Interviewer: The binder covers a helical surface on a STAS/SEC14 domain-containing protein from Bacillota, where hydrophobic side chains lie among charged ones.

The target sequence is: MLNRKSPGGSMFPYYYKGGEIHCLKFGSMYQRYDDFLKVMIAEEEFIRSTHKQLRVWVDFYKTDLKQEGLVVFVDFLLRIQEQLVKLSIVGLSFSNVYRCKKLLKKAGITLPVQFFKDPEDAKTWLVHERA

The starting design, a 76-residue minibinder, is: MMTRREREKRAERLRDAMRLTARYISLLKELYAELVAQGPGDPEVRAALRHVARLIRLSAASYARLARELEEVLRQ

In silico complex, binder last:
């Protein structure tokens, strides 16, 4: 078995409390949309290449996508949702959580999505249902 | 009923989302060209090429959807 890093820098595979999870490291990009889009494209192809059903958490700490970036992010989720079991999100401002929830509802995303302030809670939630 | 100001702000947000979607498509086309250059016979490269082509098609559909939303907003 070979450990590797995803394009966004996350160890893969990664196990948290006995459950496999994947982190989409979209943080520290502020409003530099090109940086976000490039990492998102690379992670999208990486997730396809795993051929796995994944429990994913997304770190947006110090990245502010605003409305337009969140639209692009939700379109990304629509494209990969068949490989997602659950999704947790950290690092969004209160207003961006509100925007994201509205966009998720409008898009008809049906997978479980939850927002957290603490990354440990986000990771625990991803694996908790069979803990 | 939306006010003129509210309509203009919504239209601006839709244009911004369309611009980012177009940029995403541009980056995907660059990635496609890079993958072609890497090697014609590698099965994993071929799988990635199919995937990137799919992403381009889906993103073009997203762009078109946003454009229809913008048209509806401007018609009000």

How do the two fit together?

Designer: The binder's first helix lays L20, Y24 and L27 across a patch that includes target L37, I41 and V72. Its second helix runs alongside, meeting target residues such as R48, R79 and K106. Every structure and outcome here is computed, and none is measured. Each variant is compared with the parent, meaning the best design so far.

Interviewer: What does Y24→F do in the binder's first helix?

Designer: It scores far below the parent. Phenylalanine keeps the ring's contacts with target L37, M40, I41 and R79, but lacks the hydroxyl that hydrogen-bonds to target E44 and R79. Those bonds appear to matter, and a new one from binder S62 to target D75 does not compensate.

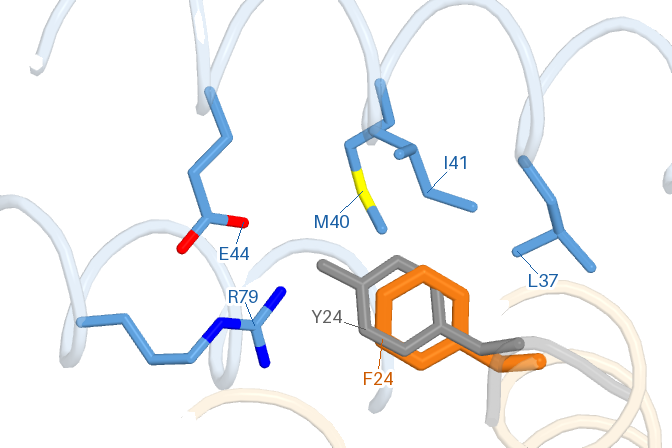
Binder Y24→F, with the old side chain in gray, the new one in orange and target L37, M40, I41, E44 and R79 in blue. The close-ups each come from a single predicted structure, whose polar contacts are dashed; only those that persist from model to model count as bonds in the text.

Interviewer: And H51→S, in the second helix?

Designer: That is predicted to weaken binding greatly. Histidine rests against target E45 and R48, whereas serine only hydrogen-bonds to E45. A small polar group probably cannot replace the surface that the ring covers.

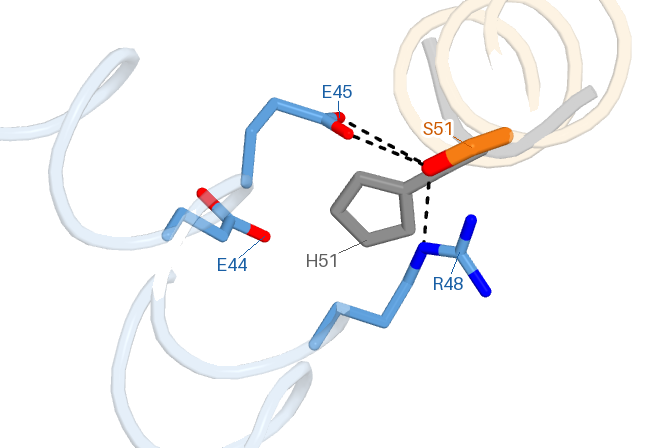
Binder H51→S beside target E44, E45 and R48.

Interviewer: How does R23→N fare in the first helix?

Designer: It is a much poorer predicted binder. Arginine forms a salt bridge with target D34 and lies against target L37. Asparagine is shorter and neutral, so losing the bridge is a plausible cause, but the variant's placement is too uncertain to describe its contacts.

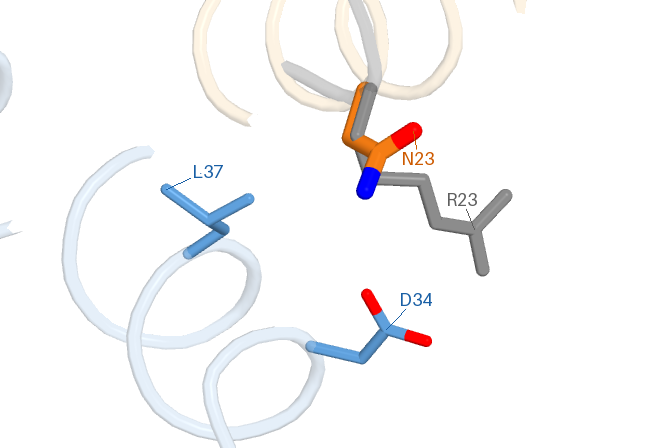
Binder R23→N with target D34 and L37.

Interviewer: What about E69→W, toward the end of the second helix?

Designer: The mutation is predicted to be very damaging. Glutamate makes a salt bridge with target K106, while tryptophan just leans on that lysine. Binder S62 gains contact with target D75, and binder R10 is no longer near the like charge of K106, but neither change seems to repay the lost pairing.

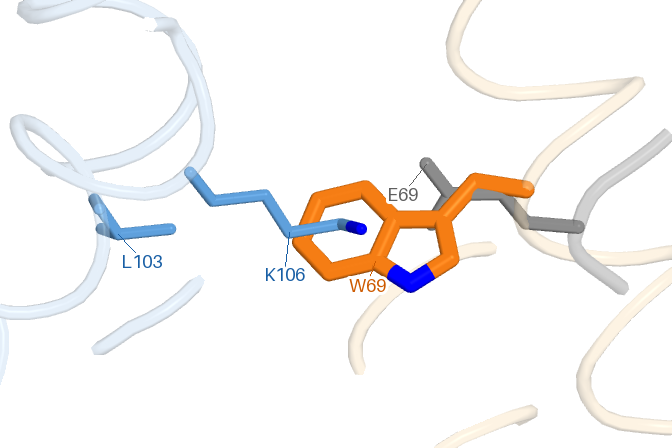
Binder E69→W near target L103 and K106.

Interviewer: What happens with L55→H, midway along that helix?

Designer: It scores about level with the parent, so leucine stays. Histidine keeps leucine's contact with target E44, adds a hydrogen bond to it and reaches target R79. Elsewhere, binder S62 bonds to target D75, while binder H51 loses touch with target E45. The added contacts bring no clear net gain.

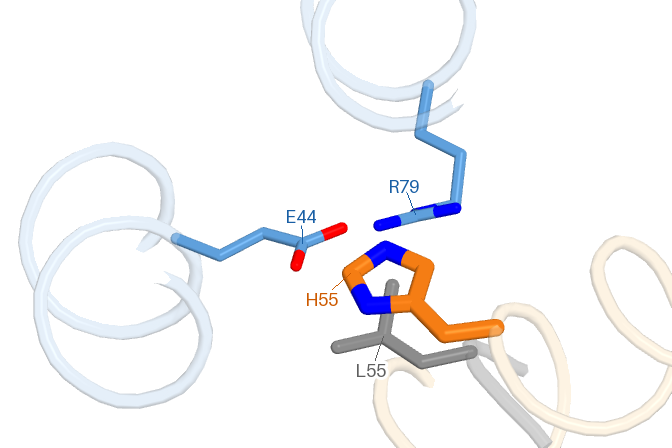
Binder L55→H with target E44 and R79.

Interviewer: Back at binder position 69, how does E69→Y compare?

Designer: It is far inferior by the score. Tyrosine touches target K106 without the salt bridge. Binder H51 also loses target E45 and R48, and binder R54 comes near the like charge of R48. Both aromatic replacements fare badly, which suggests that the negative charge is what counts here.

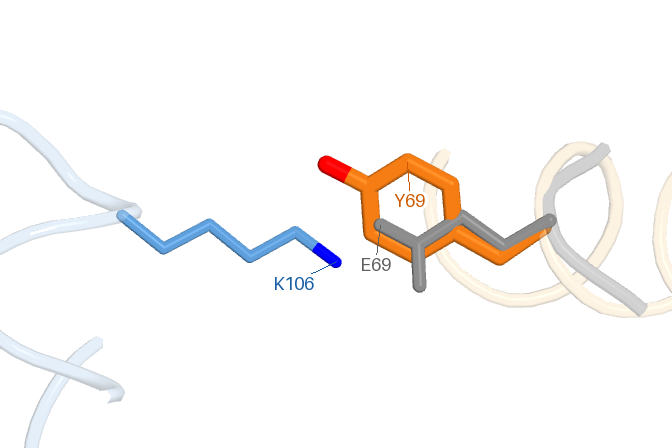
Binder E69→Y beside target K106.

Interviewer: What comes of A48→W, earlier in the second helix?

Designer: Predicted binding weakens sharply. Alanine only grazes target E45 and R48, and the tryptophan variant has no reliably modelled arrangement on the target. There may be too little room for so large a ring, though that is an inference.

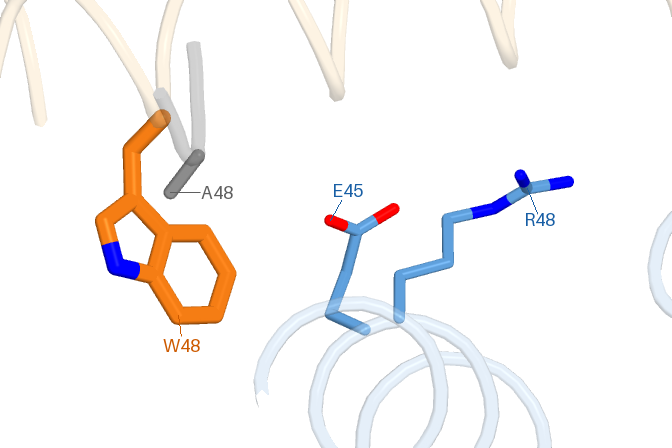
Binder A48→W with target E45 and R48.

Interviewer: And L31→R, in the first helix?

Designer: This variant scores above the parent and takes its place. Leucine makes only glancing contact with target I41, whereas arginine forms a salt bridge with target E45. A long, positive side chain seems to suit this spot, where the hydrophobic patch gives way to acidic residues.

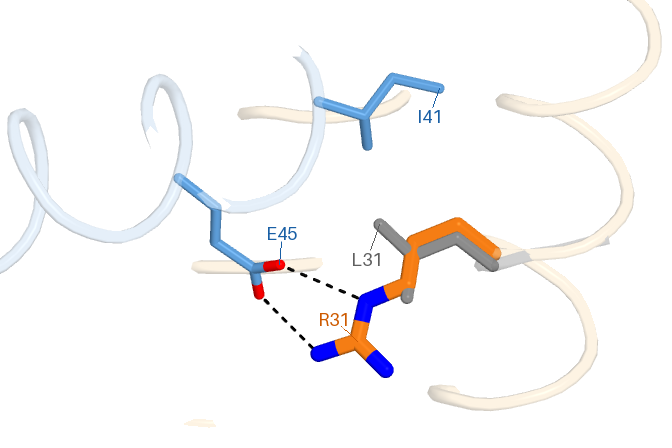
Binder L31→R with target I41 and E45.

Interviewer: What does E44→D do in the binder's second helix?

Designer: It is predicted to be tolerated, with no real change, and is not kept. Neither acid holds a steady contact with the target in this comparison, and the mutation shortens the side chain while preserving its charge.

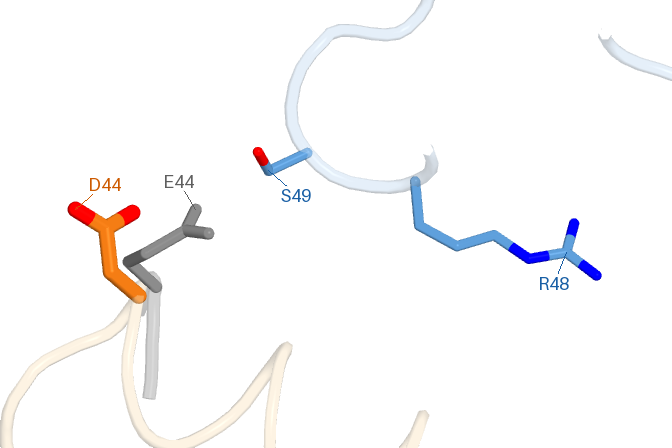
Binder E44→D near target R48 and S49.

Interviewer: How about D16→R, in the first helix?

Designer: That is predicted to strengthen binding, and it joins R31 in the parent. Aspartate sits against target E68, putting negative charges close together. Arginine keeps the contact and makes a salt bridge, presumably turning repulsion into attraction.

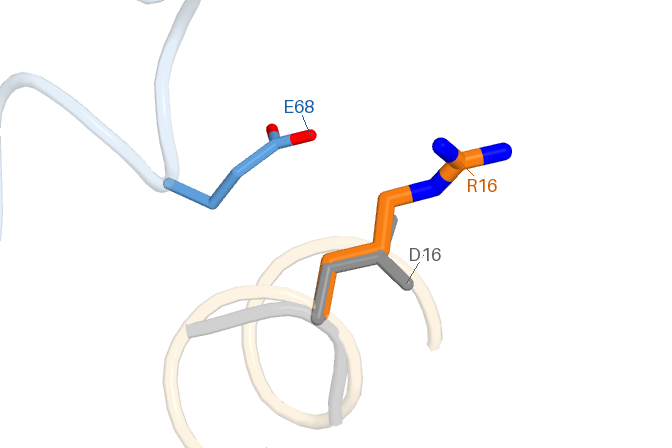
Binder D16→R beside target E68.

Interviewer: Where does A47→G, in the second helix, come out?

Designer: It is about even by the score, and alanine stays. Both residues merely brush target R48, so the methyl group seems to add little to the interface. Glycine usually makes a helix less stable, but no clear penalty appears here.

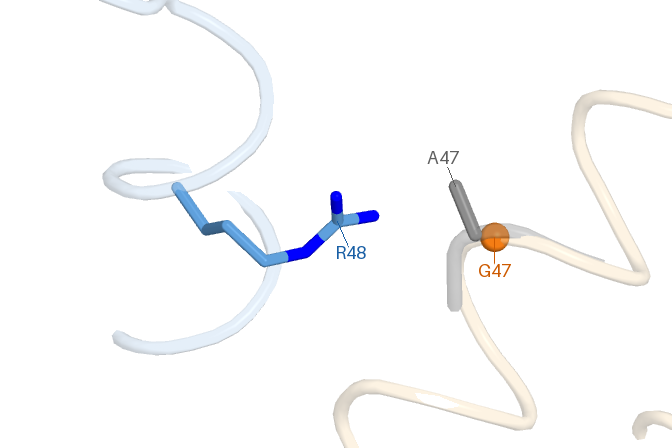
Binder A47→G near target R48.

Interviewer: What is the effect of L28→W, in the first helix?

Designer: The variant is a poorer predicted binder. Leucine sits against target I41, and tryptophan extends that contact to target E44 and E45. However, binder H51 loses target E45, binder S62 loses a hydrogen bond to target D75, and binder R23 approaches the like charge of target K38. The larger ring may gain its surface by disturbing the fit elsewhere.

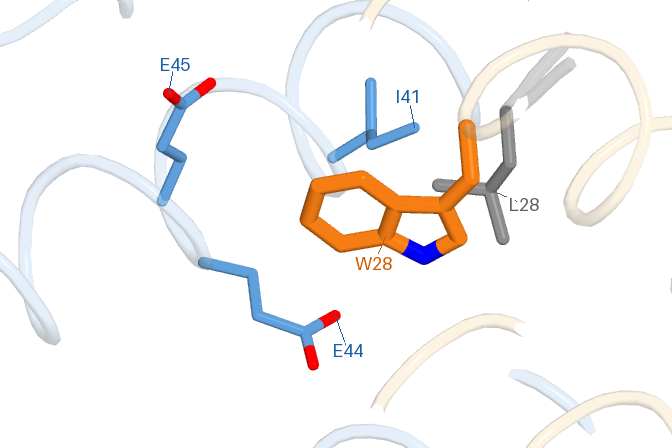
Binder L28→W with target I41, E44 and E45.

Interviewer: Returning to binder position 16, what about R16→V?

Designer: It scores below the parent, so arginine remains. Valine still touches target E68 but cannot form the salt bridge. Nearby, binder R13 loses target Q67, and binder A17 loses target E68 and V71. New hydrogen bonds from binder H51 to target E44 and R48, and contact between binder L55 and target R79, do not make up the difference. With arginine ahead of both aspartate and valine, positive charge and reach look useful here.

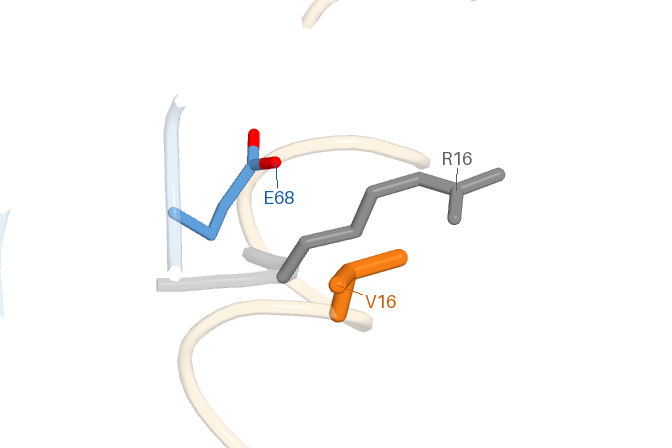
Binder R16→V beside target E68.

Interviewer: How does L55→V fare in the second helix?

Designer: It is superior by the score and becomes the parent. The side chain's contact shifts from target E44 to target R79. Binder Y24, R31 and V52 gain contacts with target V72, I41 and E45 respectively, while binder R23 loses target L37. Histidine also reaches R79 without a benefit, so that contact alone is an unlikely explanation. The smaller valine may let the surrounding residues settle more closely.

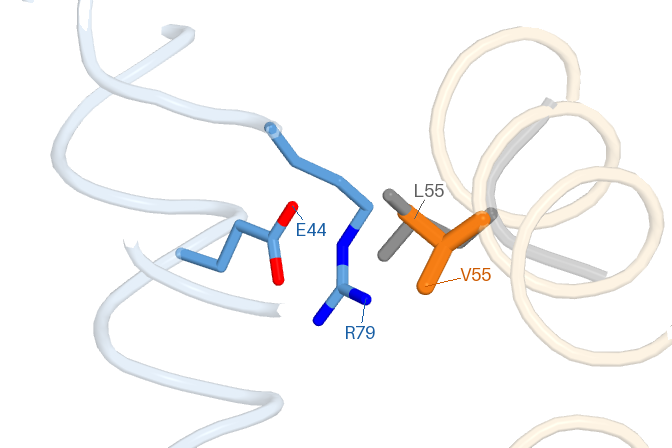
Binder L55→V with target E44 and R79.

Interviewer: And R75→S, near the binder's C-terminus?

Designer: Predicted binding is essentially unchanged, and the mutation is not carried forward. Neither residue has a lasting contact with the target, which probably explains why removing the charge matters so little.

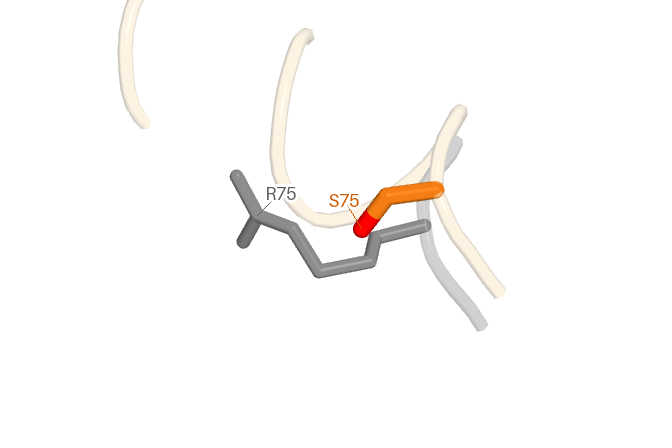
Binder R75→S, with no target residue close enough to be drawn.

Interviewer: What does T21→I do in the first helix?

Designer: It scores about the same as the parent, which keeps threonine. Threonine skims target V72, and isoleucine skims both V71 and V72, while binder L66 loses its contact with target V71. The more hydrophobic side chain apparently finds little extra surface to bury.

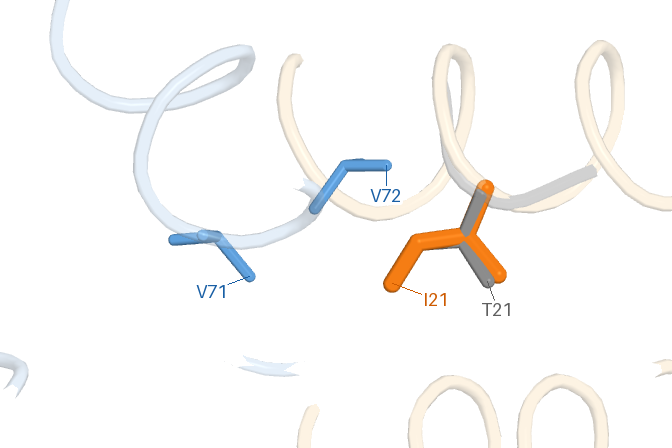
Binder T21→I near target V71 and V72.

Interviewer: Which design is best overall?

Designer: The one carrying L31→R, D16→R and L55→V. It scores far above the starting design, and its interface is predicted with confidence.

Its sequence is: MMTRREREKRAERLRRAMRLTARYISLLKERYAELVAQGPGDPEVRAALRHVARVIRLSAASYARLARELEEVLRQ

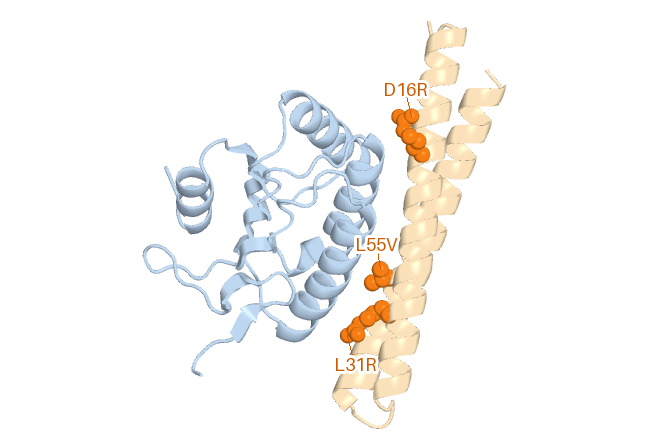
The whole final complex, with the target in pale blue, the binder in pale orange and the side chains that differ from the start as orange spheres.

Interviewer: So what does this target want from a binder?

Designer: The predictions favor a hydrophobic center, with binder L20, Y24, L27 and L28 covering the patch around target L37, I41 and V72. At position 24 they prefer the ring with its hydroxyl, which still bonds to target R79 in the final design. On the second helix, they favor histidine over serine at 51 and a compact valine at 55.

Around that center, they favor complementary charges: binder R16, R23 and R31 opposite target E68, D34 and E45, and binder E69 opposite target K106. The final model also pairs binder R65 with target D75 and binder E44 with target R48, though no variant establishes what those bridges contribute.

They argue against replacing the charges at binder positions 16, 23 and 69 with neutral side chains, placing an acid beside target E68, or putting tryptophan at binder positions 28 or 48. The mutations at binder positions 21, 44, 47 and 75 make little difference. On this surface, matched charge and a suitably sized side chain do more for predicted binding than added bulk.